# Side-chain replacements in a minibinder against a Chloroflexota PIN family protein

The surface covered by this binder combined a helical face, where acidic side chains lay among nonpolar ones, with a neighbouring loop and short helical stretch. It belonged to a putative toxin-antitoxin system toxin component of the PIN family from a Chloroflexota bacterium.

Target sequence, possibly a single domain: MIRAFLDANVLVSGAIRPGGKPDQVIRRAGREFEWITSEYVVAEVVDVLARRRIQRKYQAQVSAEFRAGYSARIRELAEFVEPTRTISATSRDINDDPVLAQAADGHADYLVTGDLDLLTLGEFEGIQIVTPEQFLKILDAARED

Starting binder, 80 residues: MSIEEQLLAYFLEGYVGYDARQTLQLKRAGEIELAKRYASSLAERADDNFDEFEALIASGKASDKARESFREFVEVRKLQ

Folding the sequences together gives this model.
Amino acid sequence: MIRAFLDANVLVSGAIRPGGKPDQVIRRAGREFEWITSEYVVAEVVDVLARRRIQRKYQAQVSAEFRAGYSARIRELAEFVEPTRTISATSRDINDDPVLAQAADGHADYLVTGDLDLLTLGEFEGIQIVTPEQFLKILDAARED
Amino acid sequence: MSIEEQLLAYFLEGYVGYDARQTLQLKRAGEIELAKRYASSLAERADDNFDEFEALIASGKASDKARESFREFVEVRKLQ
């Protein structure tokens, strides 16, 4: 089965924009691909959803109760990677290095992200770096086989 | 702990602690300029929470992992 690591920005977008491409990817996890993640990514999601900017605009959707429930549900649905690698500066945003290392530790086939620096890299150690829209097309093609 | 305190502890342990440990490993390996870049990036993400982290630790309710992560965060802040 396809193994995909979903970046924090995908999970954040999925929480605040129901029906968007990121949300569509998340809803197909488990059935069509193995969802790979890490404590690092989920902790980042929890923090981003708590930021004042997000709370001001989306408070009813991303309450403390929602954030706790979201992280608990991710833990139920995803395989968590235990990071073993030393990170490196292979991208222009140093926060993106942990995501690459963790995707590699998880033996992901795909890293799904909206981050342009990662997308510009395109591939890391055989891991294909794709947008949510591109990943939905990959899943659709696999379904037809 | 309250839900907000649990979420704060989770951020401290999972994100802040991870980045802090990686930064300190880079420093120990002699990658000083890279370690300083990582320290600066972590500060941008987490320094606003410093007082909240400190209160969490002072409460006596925090896990050993949270305490360790906070100590490492404080150490990384010295690289700036």

All structures and binding effects described here were predicted by computation, and none was measured in a laboratory. Replacements always refer to the binder, and each trial was compared with the baseline, the best design up to that point.

## Trial 1: D19→V and Y38→M

D19→V with Y38→M was predicted to be severely damaging. In binder helix 1, D19 had hydrogen-bonded to target Y40, which valine only grazed. In helix 2, Y38 had rested against target I87 and I94 and hydrogen-bonded to D97, whereas methionine met target T90 instead. Both sites lost a polar anchor, so either could have been responsible.

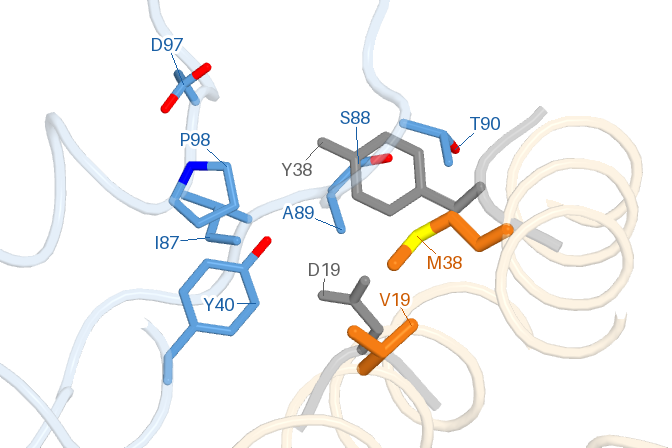
D19→V and Y38→M near target Y40, I87, T90 and D97, with old side chains gray, new ones orange and target residues blue. Here and below, any dashes link polar atoms that lie close in one sampled model; the text goes by what most predictions agree on, which may be fewer bonds.

## Trial 2: F11→Q and R37→T

The prediction for F11→Q with R37→T was strongly damaging. Binder F11, in helix 1, had lain against target D47, and binder R37, in helix 2, against target I94. Smaller polar side chains may have covered these poorly, but the variant could not be placed reliably, leaving its contacts unknown.

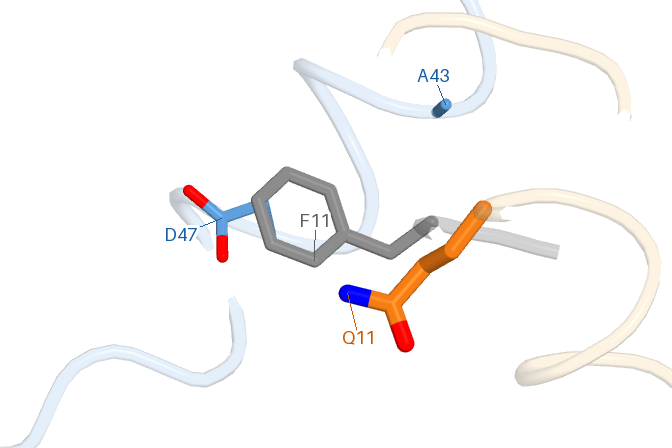
F11→Q beside target A43 and D47.

## Trial 3: Y15→A and D19→M

Y15→A and D19→M, both in helix 1, were predicted to be advantageous together and entered the baseline. Alanine kept the tyrosine's contact with target Y40 but lost E44. Methionine gave up the aspartate's hydrogen bond and lay across target Y40, I87 and P98, a patch suited to a flexible nonpolar chain. Binder Y18 also gained a hydrogen bond to target Q102. Alanine may have made room for methionine one turn away, though neither was tested alone.

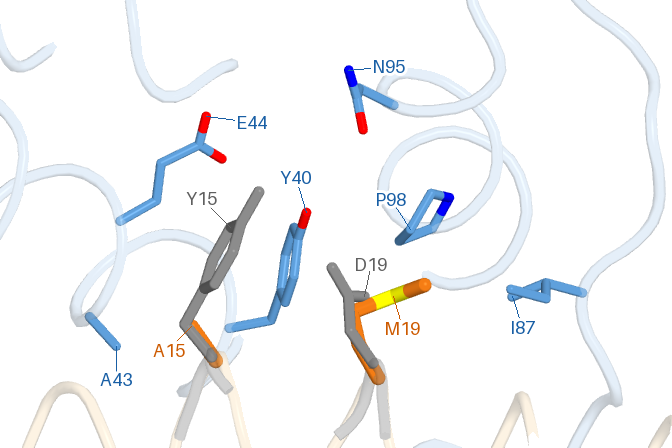
Y15→A and D19→M among target Y40, E44, I87 and P98.

## Trial 4: F11→Y and A15→Y

Combining F11→Y with A15→Y was predicted to be damaging. Binder position 11 still touched target D47, and the restored Y15 regained target E44. However, binder M19 lost target I87, and binder R45 exchanged its hydrogen bond to target Y40 for salt bridges to E44 and D47. A bulky ring at position 15 may have disturbed its neighbours.

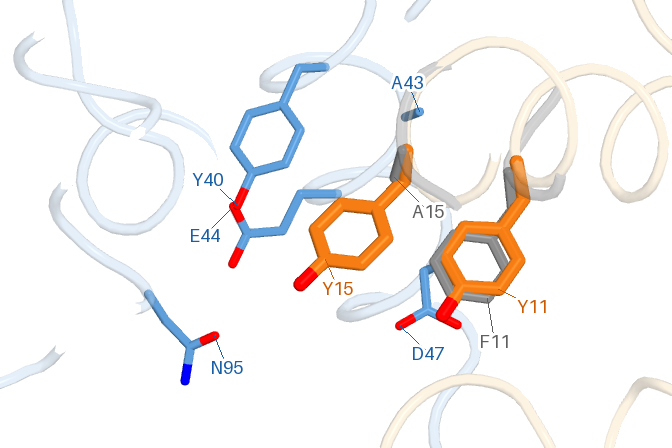
F11→Y and A15→Y with target Y40, E44 and D47.

## Trial 5: L7→W and F11→R

L7→W plus F11→R came out as damaging in the prediction. Binder L7, in helix 1, had nestled among target V46, A64, R67 and A68. Tryptophan left A64 and A68 and reached target L49, A50 and Y70, while arginine added a salt bridge to the existing contact with target D47. Binder I3 and E4 both lost target A64, suggesting that the start of the helix had shifted at a cost the new contacts did not repay.

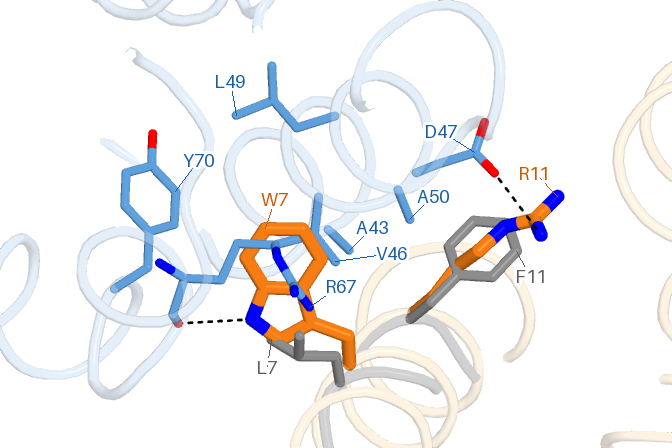
L7→W and F11→R near target V46, D47, R67 and Y70.

## Trial 6: Q22→M and S41→H

Together, Q22→M and S41→H were predicted to be highly damaging. Binder Q22, in helix 1, had hydrogen-bonded to the target backbone at R85 and I87. Methionine still touched I87 but had no amide to make those bonds. In helix 2, histidine preserved the serine's contacts with target I94 and N95. The lost backbone bonds were a plausible cause, although histidine's bulk could also have mattered.

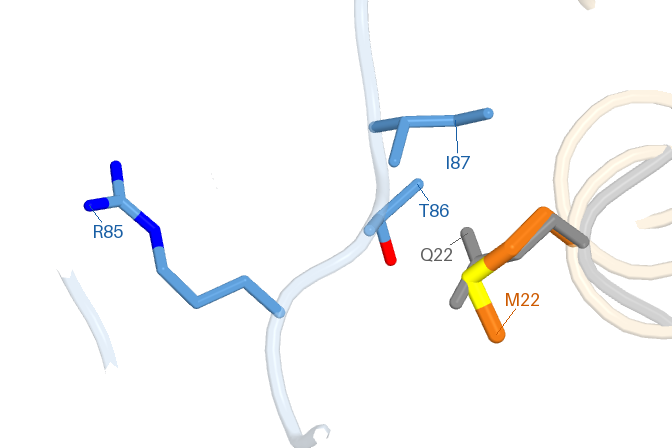
Q22→M beside target R85, T86 and I87.

## Trial 7: S41→A and R45→E

A severely damaging effect was predicted for S41→A with R45→E, both in helix 2. Alanine removed the hydroxyl that had bonded to target N95. Glutamate reversed the charge of an arginine that had bonded to target Y40 and lain beside E44. Repulsion may have contributed, but there was no dependable model of the new complex to confirm it.

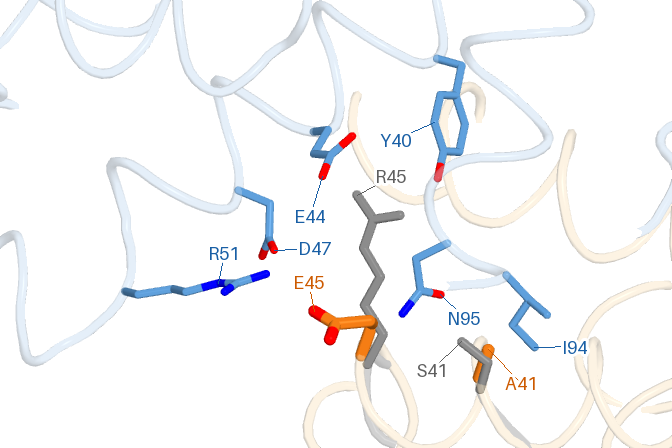
S41→A and R45→E, with the variant laid onto the earlier design's pose, near target Y40, E44, D47 and N95.

## Trial 8: F11→W and G14→N

F11→W with G14→N was predicted to be advantageous, and both were carried forward alongside A15 and M19. Tryptophan kept the contact with target D47, extended over A43 and hydrogen-bonded to E44, which phenylalanine's ring could not do. Further along helix 1, glycine had only brushed the surface, whereas asparagine settled against target E39. Fuller coverage of this helix probably helped, though the credit could not be divided.

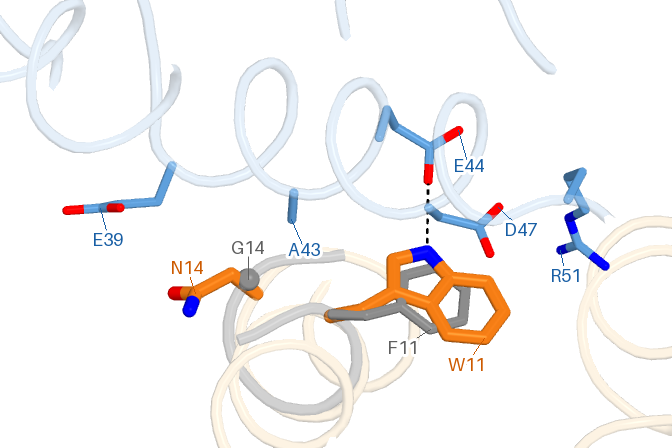
F11→W and G14→N against target E39, A43, E44 and D47.

## Trial 9: W11→Y and E52→S

W11→Y and E52→S were predicted to be tolerated, with essentially no change, so the baseline stayed. Tyrosine covered target A43 and D47 without bonding to E44, which suggested that this hydrogen bond was dispensable. Binder position 52, in helix 2, made no lasting target contact in either form.

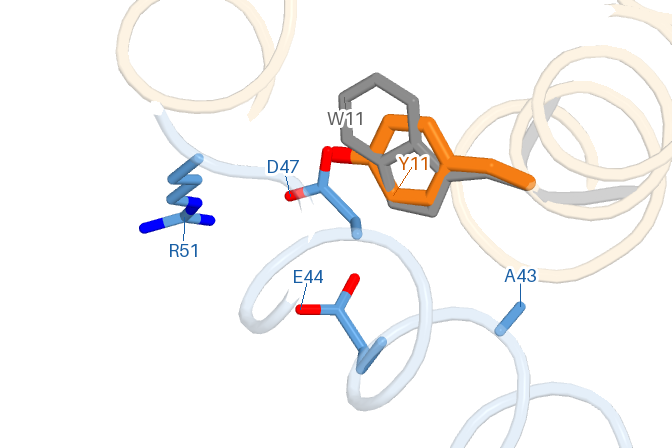
W11→Y beside target A43, E44 and D47.

## Trial 10: R37→E and R45→E

The double charge reversal R37→E and R45→E was predicted to be very damaging. Binder position 37 nearly lost touch with target I94. Binder R45 had formed salt bridges with target E44 and D47, and glutamate put a negative charge beside both. It gained a salt bridge to target R51, apparently too little compensation on this acidic surface.

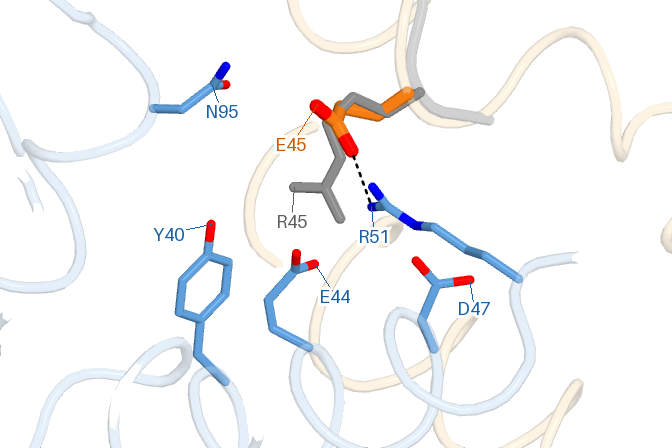
R45→E among target E44, D47 and R51.

## Trial 11: W11→Y and D51→E

Pairing W11→Y with D51→E was predicted to be neutral, and neither was kept. Tyrosine retained only target D47 from the tryptophan's contacts, while binder position 51, in helix 2, had no consistent target partner before or after. Tyrosine again seemed an adequate substitute.

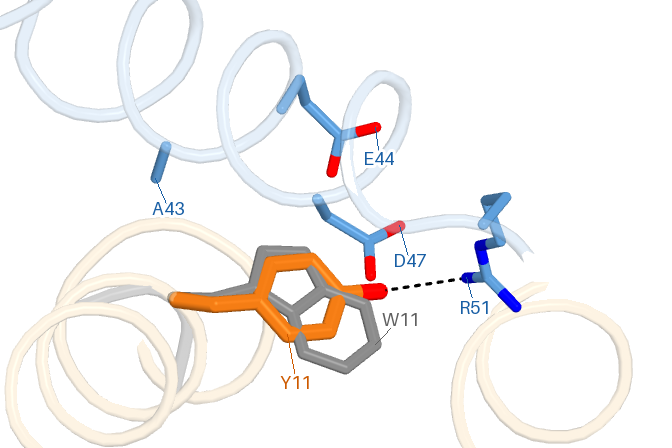
W11→Y with target A43, E44, D47 and R51.

## Trial 12: Q22→I and Y38→R

Q22→I with Y38→R was predicted to be damaging. Isoleucine touched target I87 but lost the glutamine's bond to its backbone. Arginine bonded to the backbone of target D96, giving up the tyrosine's contacts with I87, I94 and D97. Each original residue had combined surface contact with a hydrogen bond, and losing that combination probably hurt.

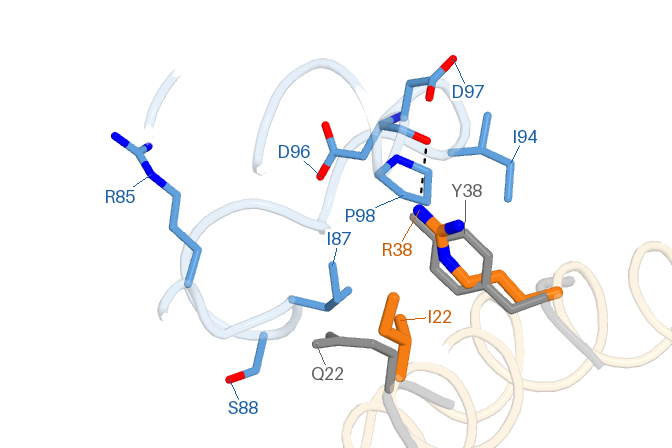
Q22→I and Y38→R near target I87, I94, D96 and D97.

## Trial 13: A15→Y and R28→E

For A15→Y with R28→E, the predicted effect was damaging. Tyrosine met target Y40 and E44 just as alanine had, but binder W11 lost its bond to target E44, and binder M19 lost target I87. Position 28, in binder helix 1, never engaged the target steadily. The resemblance to trial 4 pointed to crowding at position 15, although the added negative charge could have contributed.

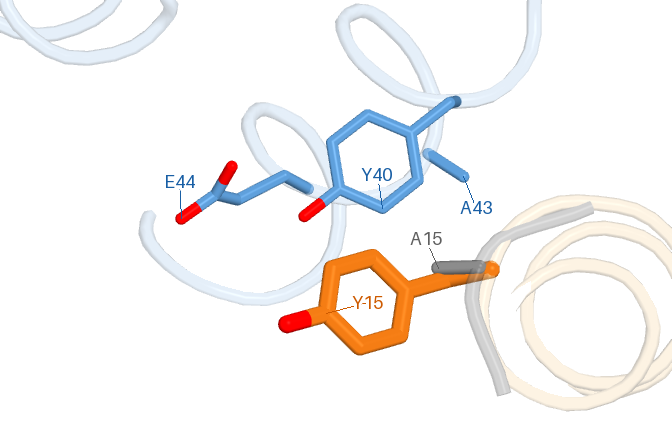
A15→Y against target Y40, A43 and E44.

## Trial 14: W11→N and R37→L

W11→N and R37→L were jointly predicted to be damaging. Asparagine kept target D47 but no longer reached A43 or E44. Leucine touched target I94 as arginine had. Losing the broad ring was a likely cause, though so was losing a positive charge against an acidic target.

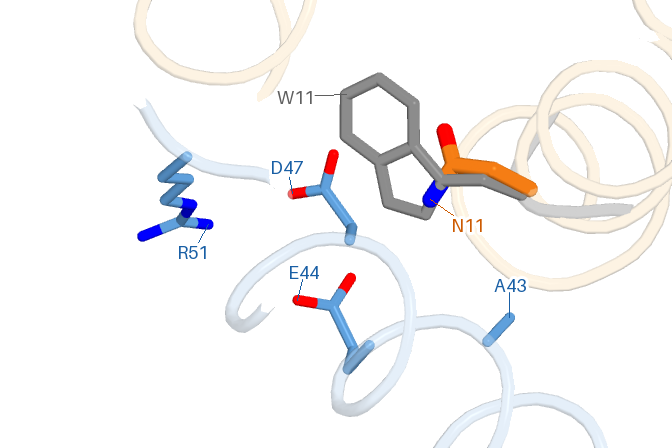
W11→N near target A43, E44 and D47.

## Trial 15: W11→L and Y38→R

W11→L combined with Y38→R was predicted to be severely damaging. Leucine held only target D47, dropping A43 and E44. Arginine stayed against target I87 and bonded to the backbone of S88, but lost I94 and D97. Binder R37 also parted from target I94, so both helices appeared less well seated.

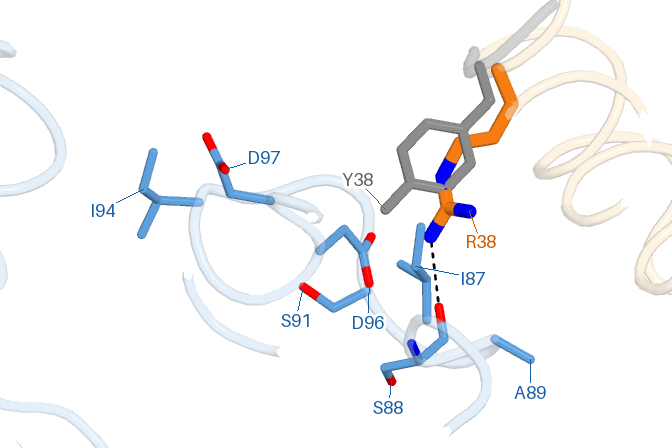
Y38→R among target I87, S88, I94 and D97.

## Trial 16: W11→F and Y38→R

A strongly damaging result was predicted for W11→F with Y38→R. Phenylalanine likewise retained only target D47. Arginine touched target I87 and formed a salt bridge with D96, but the bond to D97 disappeared, and binder positions 37 and 38 both lost target I94. Arginine had found a different polar partner in each of its trials, and none seemed to replace the tyrosine's fit.

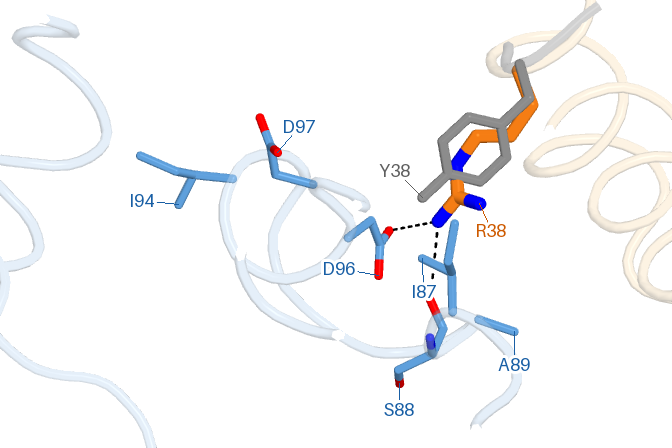
Y38→R beside target I87, I94, D96 and D97.

## The design with F11→W, G14→N, Y15→A and D19→M

The best design combined the replacements from trials 3 and 8. It was predicted to be far better than the start, with a confidently modelled interface.

Final binder: MSIEEQLLAYWLENAVGYMARQTLQLKRAGEIELAKRYASSLAERADDNFDEFEALIASGKASDKARESFREFVEVRKLQ

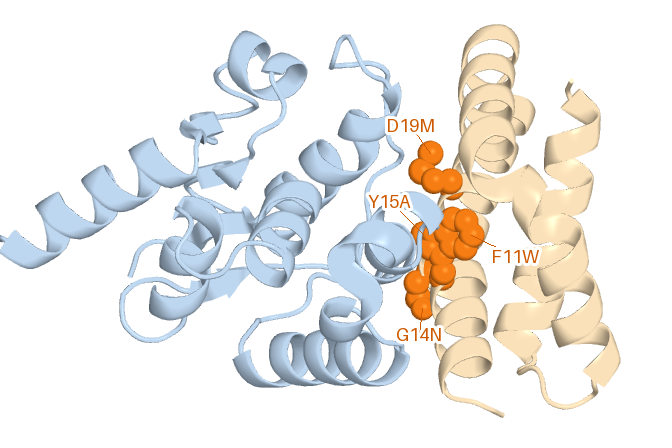
The whole final complex, with the target pale blue, the binder pale orange and side chains that differ from the start as orange spheres.

Along binder helix 1, the predictions favored tryptophan or tyrosine at position 11 over target D47, asparagine at 14 against target E39, and a small residue at 15 paired with methionine at 19 on the target's Y40, I87 and P98 patch. They also favored keeping leucine at 7 and a glutamine at 22 that could bond to the target's loop backbone. Binder I3, E4, Y10 and Y18 contributed contacts but were never varied.

In helix 2, the preferred designs kept arginine at 37 against target I94, tyrosine at 38 spanning target I87, I94 and D97, serine at 41 bonded to target N95, and arginine at 45 facing target E44 and D47.

Because replacements came in pairs, these individual preferences remained inferences. With that limit, the predictions argued against extra bulk at binder positions 7 and 15, nonpolar residues at 22, acids at 37 and 45, and trading the ring at 38 for a flexible chain.